Designing a minibinder against bacterial single-stranded DNA-binding protein

Target sequence: MAGVNKVILIGNLGKDPEVRTLSNGSKLAKFSLATNESYKTKDGNWNDRTEWHNITMWRNLAERAEKNLTKGTQIYVEGKLRNNSYQDQEGQTRYITEVEVEYFTILGNRNQDGNQSPKPSNESAPVAEAVEVTEVSEDDDLPF

Starting binder, 91 residues: SIILRIQDIAGFIALFAKERDAEEKPIALMHLRGNIEDLGRLVSGKAKEGVKELYRMYMSASSSGSFEEAYDKAMALLAYAKEVEEIIRNQ

Here is the predicted structure of the unmutated complex.
């Protein structure tokens, strides 16, 4: 039975996209996107919680991002979650969750009037120290 | 389109196989994993069996410890991706 992997976000860029063209000619854009939720504390005050998302865009989406997105731009995003792992130079397994974009549109640009961006967390994204050995199981263990 | 997907996969297999850059190789591997899985969910019949084998070969190549071993496995993977493309075209 197939599941659903769909992400929908509205948020603002934390900085200009980092864009590169890979050796095979594919263009890649990466940036962080801040989403905010307001909530009421026990004392009746309103506070904000900011969640940061790692956004990845490929090919013509990356071209559009390079041309049209800057720090503070507000976008609507549709994509899917990609949970990945890799080995760093020290041999440690690192885990990253990215949103691979399938569609986006620009909603506005907040970076015009000196309005303060949401305060980003100065702490790094969580890093899992566990070593994960990825092995291909035959037959019914495939993810599809 | 399904054909564009297998062609994209083949292009990133070639990048993985030939690239010595520590930055681009992991990028290629992460792109490949997600996109081979997506293709497998979109095809059926002989094409699906081909994509299943492609995924197994990708996992073997991605776990190789040396450039030379990874290169050999990735070139076999690339040749097989072209066979899978032909299977898809003939559906």

The site on this bacterial single-stranded DNA-binding protein combines strands and loops. Target Leu22, Leu28 and Trp58 offer nonpolar surface, while Arg20, Arg59, Lys80 and Arg82 supply positive charge. The binder's first two helices lie against this region, and its third meets the target's tail, which ends in Leu142, Pro143 and Phe144. All structures and binding changes described here are computed, not measured.

Trial 1 combines His31Asp, Gly34Trp and Asp38Gln in the binder's second helix. His31 rests on target Trp58, Gly34 grazes target Arg82, and Asp38 forms salt bridges with target Lys80 and Arg82. The variant's affinity is estimated to be far lower than that of the starting design. It cannot be placed reliably on the target. Losing the salt bridges may contribute, but the three effects cannot be separated.

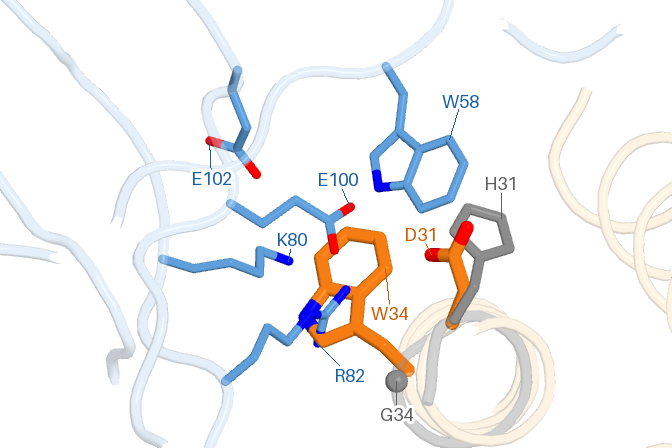
His31Asp and Gly34Trp near target Trp58, Lys80 and Arg82, with old side chains gray, new ones orange and target residues blue. In every panel, a dashed line is a polar contact in that particular model; the text follows the consensus of the predictions, so the two can differ.

Trial 2 makes Phe12Thr in the first helix, where the phenylalanine lies against target Leu22, Ser26 and Trp58. Predicted binding falls far short of the starting design's, and no dependable pose emerges. Small, polar threonine probably cannot cover the nonpolar surface that the ring does.

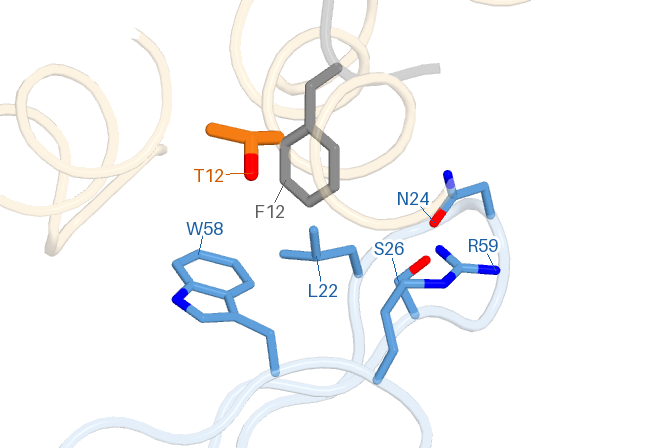
Phe12Thr beside target Leu22, Ser26 and Trp58.

Trial 3, Glu23Ser, replaces a second-helix glutamate that pairs with target Arg20. The computed effect on binding is a large reduction, with the binder's placement uncertain. Serine is shorter and uncharged, so the result suggests that the starting pose relies on this salt bridge.

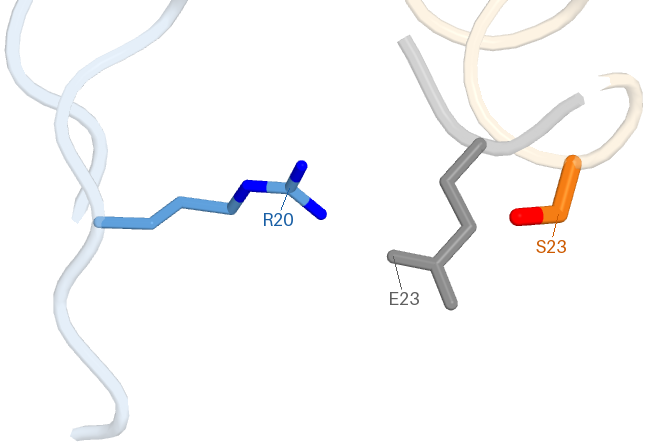
Glu23Ser beside target Arg20.

Trial 4 tests Arg56Glu in the third helix. The arginine forms a salt bridge with target Asp139 and leans on target Leu142. Affinity is estimated to be much lower than at the start, and the complex is poorly defined. A likely reason is that glutamate turns attraction to the target's acidic tail into repulsion.

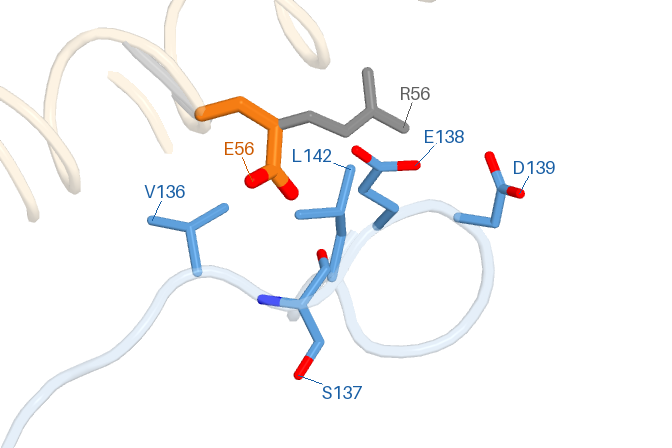
Arg56Glu near target Glu138, Asp139 and Leu142.

Trial 5 joins Asp8Leu, Phe12Ile and Lys52Arg. Binder Asp8 pairs with target Arg59, Phe12 covers target Leu22, Ser26 and Trp58, and Lys52 lies along target Leu142 and Phe144. The variant is predicted to underperform the starting design by a wide margin, with no clear binding position. It gives up both a charge pair and an aromatic ring, though no single substitution can be blamed.

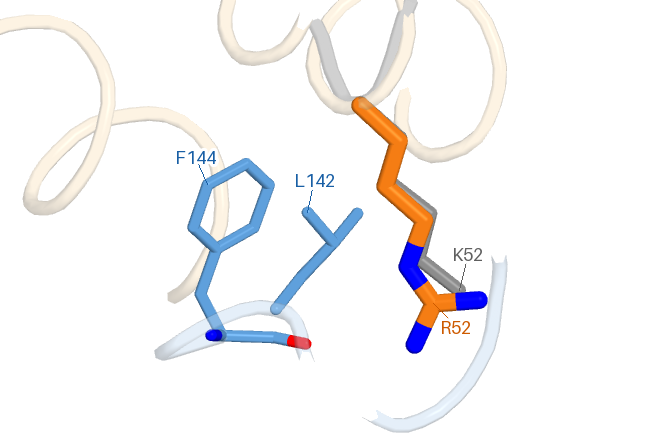
Lys52Arg beside target Leu142 and Phe144.

Trial 6 makes His31Ile, Arg33Asn and Asp38Thr in the second helix. His31 touches target Trp58, Arg33 brushes target Asn83 and Asn84, and Asp38 bridges to target Lys80 and Arg82. The modelled effect is a reduction in binding, and the new contacts are uncertain. Removing the acid at position 38 is again one plausible cause among several.

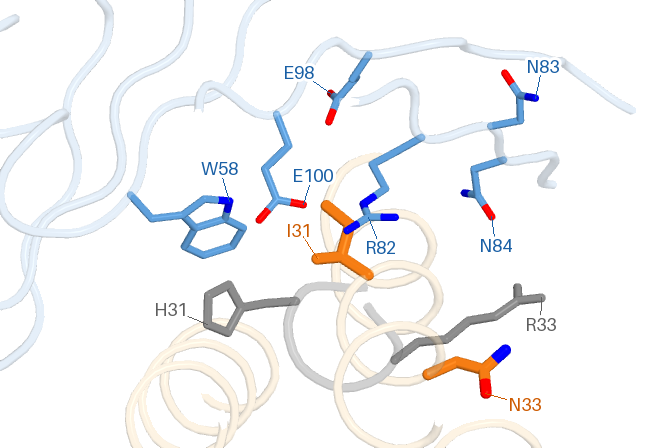
His31Ile and Arg33Asn near target Trp58, Asn83 and Asn84.

Trial 7, Glu19Lys, changes a first-helix residue that hydrogen bonds to target Ser23. Estimated affinity is far below that of the starting design, with no trustworthy pose. Lysine cannot accept a hydrogen bond as glutamate does, and its charge may be unwelcome along a stretch that includes target Arg20.

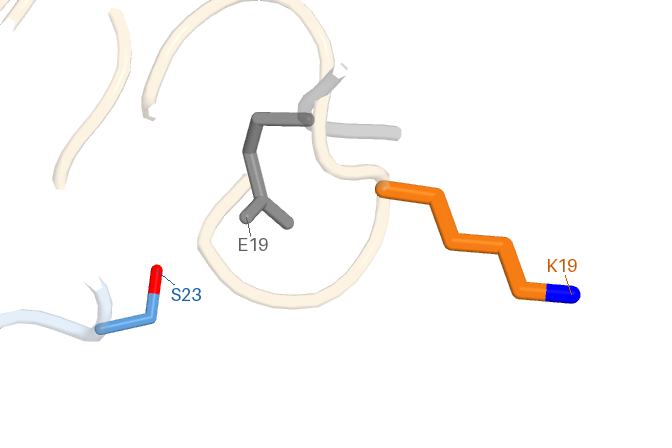
Glu19Lys beside target Ser23.

Trial 8 makes Arg56Ala, trimming the binder side chain that meets target Asp139 and Leu142. Predicted binding underperforms the starting design. Alanine makes no consistent target contact, and binder Glu37 loses its packing against target Phe144. The loss is milder than with Arg56Glu, which fits the idea that removing an attraction costs less than reversing it.

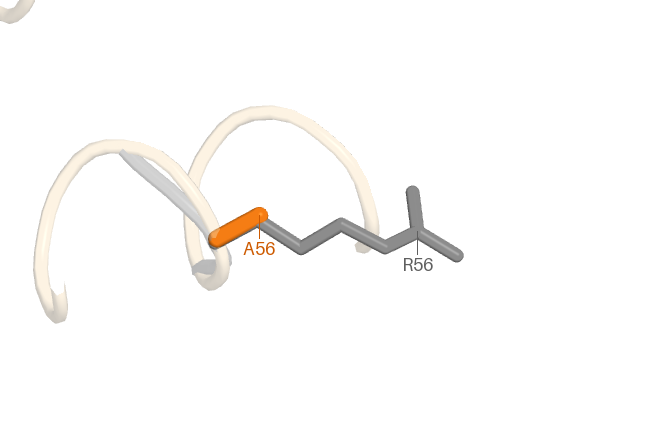
Arg56Ala on the binder, with no target residue near enough to draw.

Trial 9 tests Leu15Met in the first helix, where leucine sits against target Leu22, Ser23 and Asn24. The computed effect is a large reduction in binding, without a settled pose. Branched leucine may fit better than flexible methionine, but the contacts do not explain so large a response.

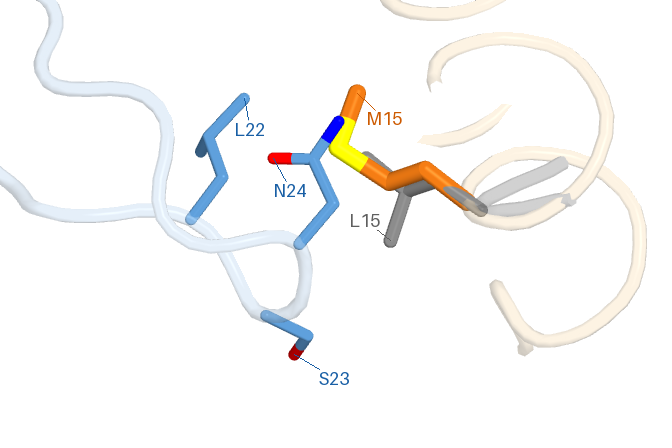
Leu15Met beside target Leu22, Ser23 and Asn24.

Trial 10 combines Asp8Tyr, Glu24Thr and Val51Tyr. Binder Asp8 pairs with target Arg59, and Val51 touches target Phe144. Binder Glu24 pairs with target Arg20, rests on target Leu22 and hydrogen bonds to both side chain and backbone of target Ser23. Affinity is estimated to be far lower than at the start, and placement is unreliable. Losing two acids or crowding the tail could each contribute.

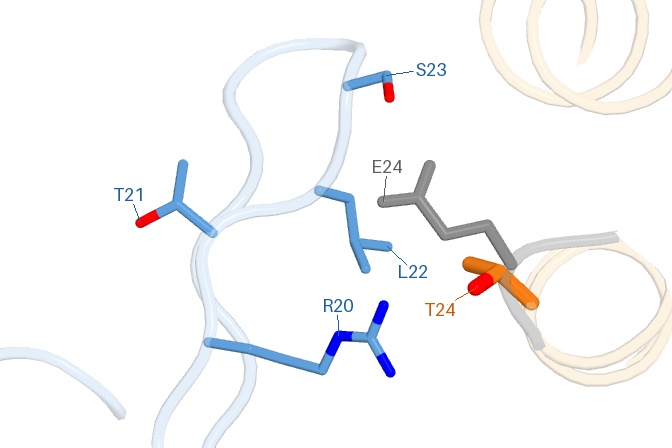
Glu24Thr near target Arg20, Leu22 and Ser23.

Trial 11 makes Gly34Tyr in the second helix, where glycine only just reaches target Arg82. The variant is predicted to outperform the starting design by a wide margin and becomes the best design so far. Tyrosine packs against target Arg82 and hydrogen bonds to the backbone of target Asn83, probably filling space that glycine leaves empty.

The pose also shifts, so the benefit may extend beyond that ring. Binder Leu4 now meets target Arg59, Arg5 meets target Trp58, and Asp8 hydrogen bonds to target Ser26. In exchange, binder Leu15 leaves target Asn24, Glu23 loses its bridge to target Arg20, and Glu24 leaves target Leu22. Tyr34 is carried forward.

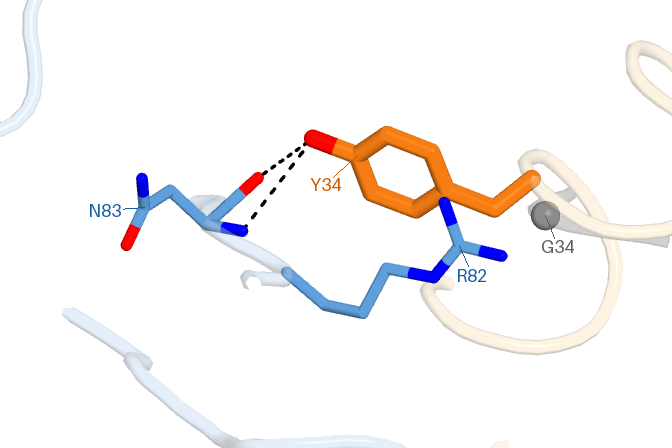
Gly34Tyr beside target Arg82 and Asn83.

Trial 12 tests His31Phe. In the shifted pose, the histidine lies against target Thr56, Trp58, Arg82 and Glu100 and hydrogen bonds to target Glu98. Judged against the best design so far, the predicted effect is a large reduction in binding, with no well-defined complex. Phenylalanine cannot make that hydrogen bond, which may matter in this particular sequence.

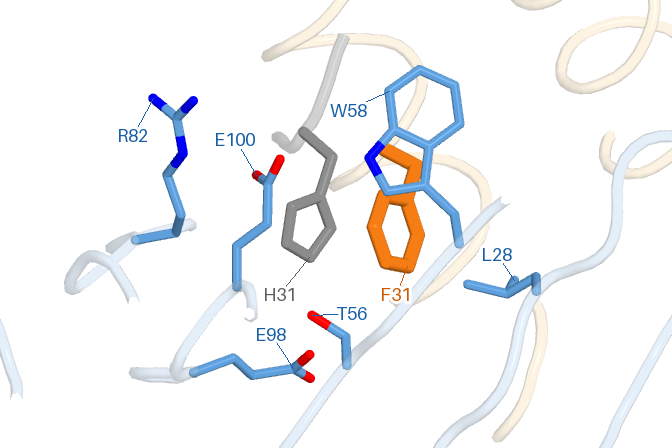
His31Phe among target Thr56, Trp58, Arg82, Glu98 and Glu100.

Trial 13 combines Pro26Ile, Ile27Asp and Tyr34Gly in the second helix. Pro26 touches target Tyr86, Ile27 touches target Ile96, and Tyr34 engages target Arg82 and Asn83. Estimated affinity is much lower than that of the best design so far. Binder Ile26 still meets target Tyr86, Asp27 pairs with target Arg20 and Lys30 and touches target Leu28, and the Gly34 backbone hydrogen bonds to target Arg82. The pose moves, shedding the three first-helix contacts gained in trial 11. The new salt bridges apparently cannot offset the combined losses.

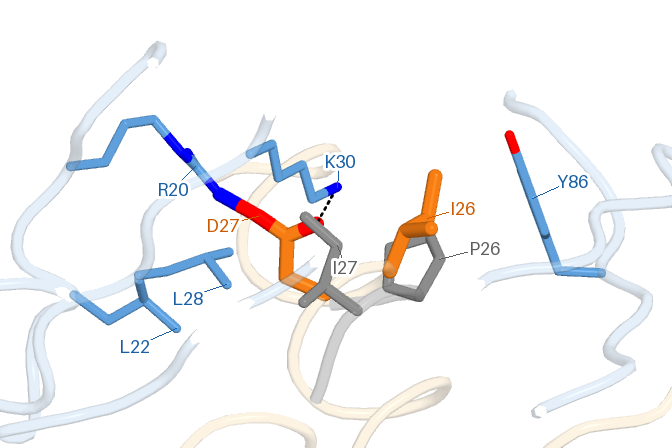
Ile27Asp and Pro26Ile near target Arg20, Leu28, Lys30 and Tyr86.

Trial 14 makes Asp8Leu, Asp38Ala and Arg41Glu. Binder Asp8 engages target Ser26 and Arg59, Asp38 pairs with target Lys80 and Arg82, and Arg41 skims target Pro143 and Phe144. Modelled binding falls far behind the best design so far, and the pose is unresolved. Stripping two acids from their basic partners is a plausible cause, although neither is tested alone.

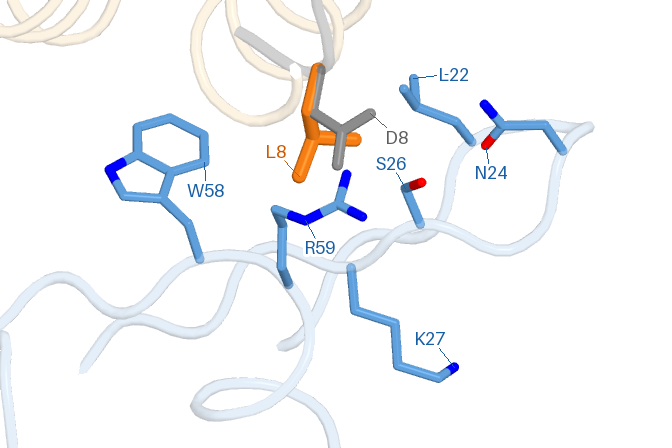
Asp8Leu near target Ser26, Trp58 and Arg59.

Trial 15 brings together Pro26Ile, His31Phe and Leu42Arg in the second helix. Pro26 rests on target Tyr86, His31 sits by target Trp58 and bonds to target Glu98, and Leu42 has no regular target contact. The predicted effect on binding is an improvement, and all three substitutions join the best design so far.

Binder Ile26 keeps the contact with target Tyr86, and Phe31 lies against target Thr56, Trp58, Arg82, Glu98 and Glu100. Binder Arg42 comes near target Lys80, a pairing of like charges that would normally be unfavorable. These contacts do not explain the gain. Since His31Phe alone is strongly disfavored, its effect appears to depend on one or both companions.

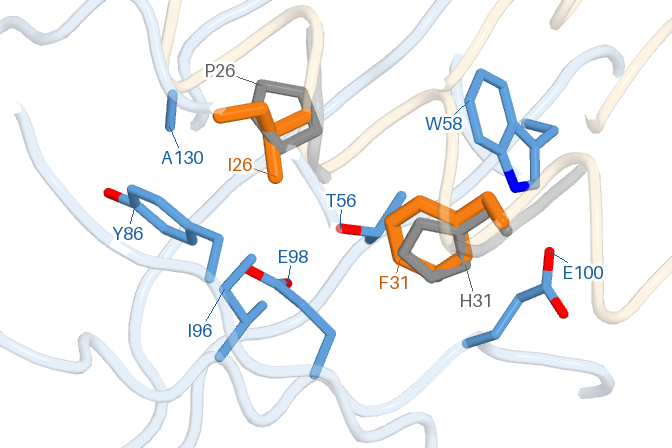
His31Phe and Pro26Ile near target Trp58, Tyr86, Glu98 and Glu100.

Trial 16, Met75Arg, alters a fourth-helix residue with no lasting target contact. Affinity is estimated to be far lower than that of the best design so far, and the binder finds no reliable position. Interface contacts offer no explanation; the added charge might disturb the binder's own fold.

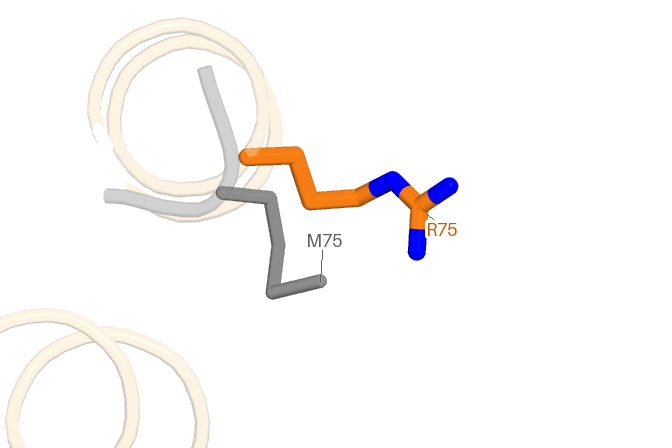
Met75Arg on the binder, with no target residue close enough to show.

Trial 17 combines Asp8Glu, Ile27Tyr and Glu37Ile. Binder Asp8 bonds to target Ser26 and Arg59, Ile27 lies against target Ile96 and Glu98, and Glu37 touches target Pro143. Predicted binding greatly underperforms the best design so far. Binder Glu8 keeps the salt bridge but not the hydrogen bond to target Ser26, Tyr27 lands on target Arg20, Leu22, Leu28 and Lys30, and Ile37 touches target Pro143 and Phe144. As the pose shifts, binder Leu4 leaves target Arg59, and binder Arg5 trades target Trp58 and Glu100 for the like charge of that arginine. The rearrangement probably costs more than the new contacts return.

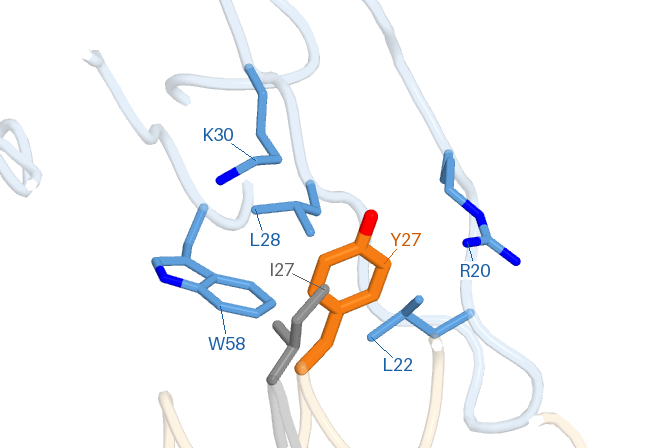
Ile27Tyr near target Arg20, Leu22, Leu28 and Lys30.

The best design overall comes from trial 15 and carries Pro26Ile, His31Phe, Gly34Tyr and Leu42Arg. Its interface is modelled with confidence, and it is predicted to bind far better than the start.

Final sequence: SIILRIQDIAGFIALFAKERDAEEKIIALMFLRYNIEDLGRRVSGKAKEGVKELYRMYMSASSSGSFEEAYDKAMALLAYAKEVEEIIRNQ

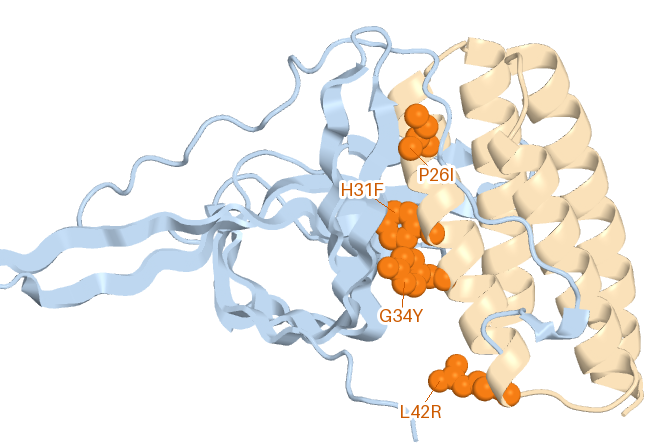
The whole final complex, with the target pale blue, the binder pale orange and side chains that differ from the start as orange spheres.

The predictions favor a binder that covers the target's nonpolar strand surface and meets the surrounding basic residues with acids. In the first helix, that means aromatic Phe12 over target Leu22, Leu28 and Trp58, Leu15 against target Leu22, and acids at positions 8 and 19 for target Arg59 and Arg20. In the second, Tyr34 against target Arg82 and Asn83 is the one gain traced to a single substitution. Alongside it, binder Asp38 pairs with target Lys80 and Arg82, while nonpolar Ile26, Ile27 and Met30 cover the region around target Tyr86 and Ile96. Binder Phe31 is favored only in company with Ile26 and Arg42. In the third helix, Val51, Tyr55 and the long side chains of Lys48 and Lys52 cradle the target's nonpolar tip.

The predictions argue against shrinking binder Phe12, reversing the charge at position 19, or removing interface acids. They also favor keeping binder Glu23 and Arg56, though both are tested only in the starting pose and neither holds a salt bridge in the final one. Even a mild swap such as Leu15Met, or one away from the interface such as Met75Arg, can carry a large predicted cost, and a new contact is best judged together with what the rest of the binder gives up.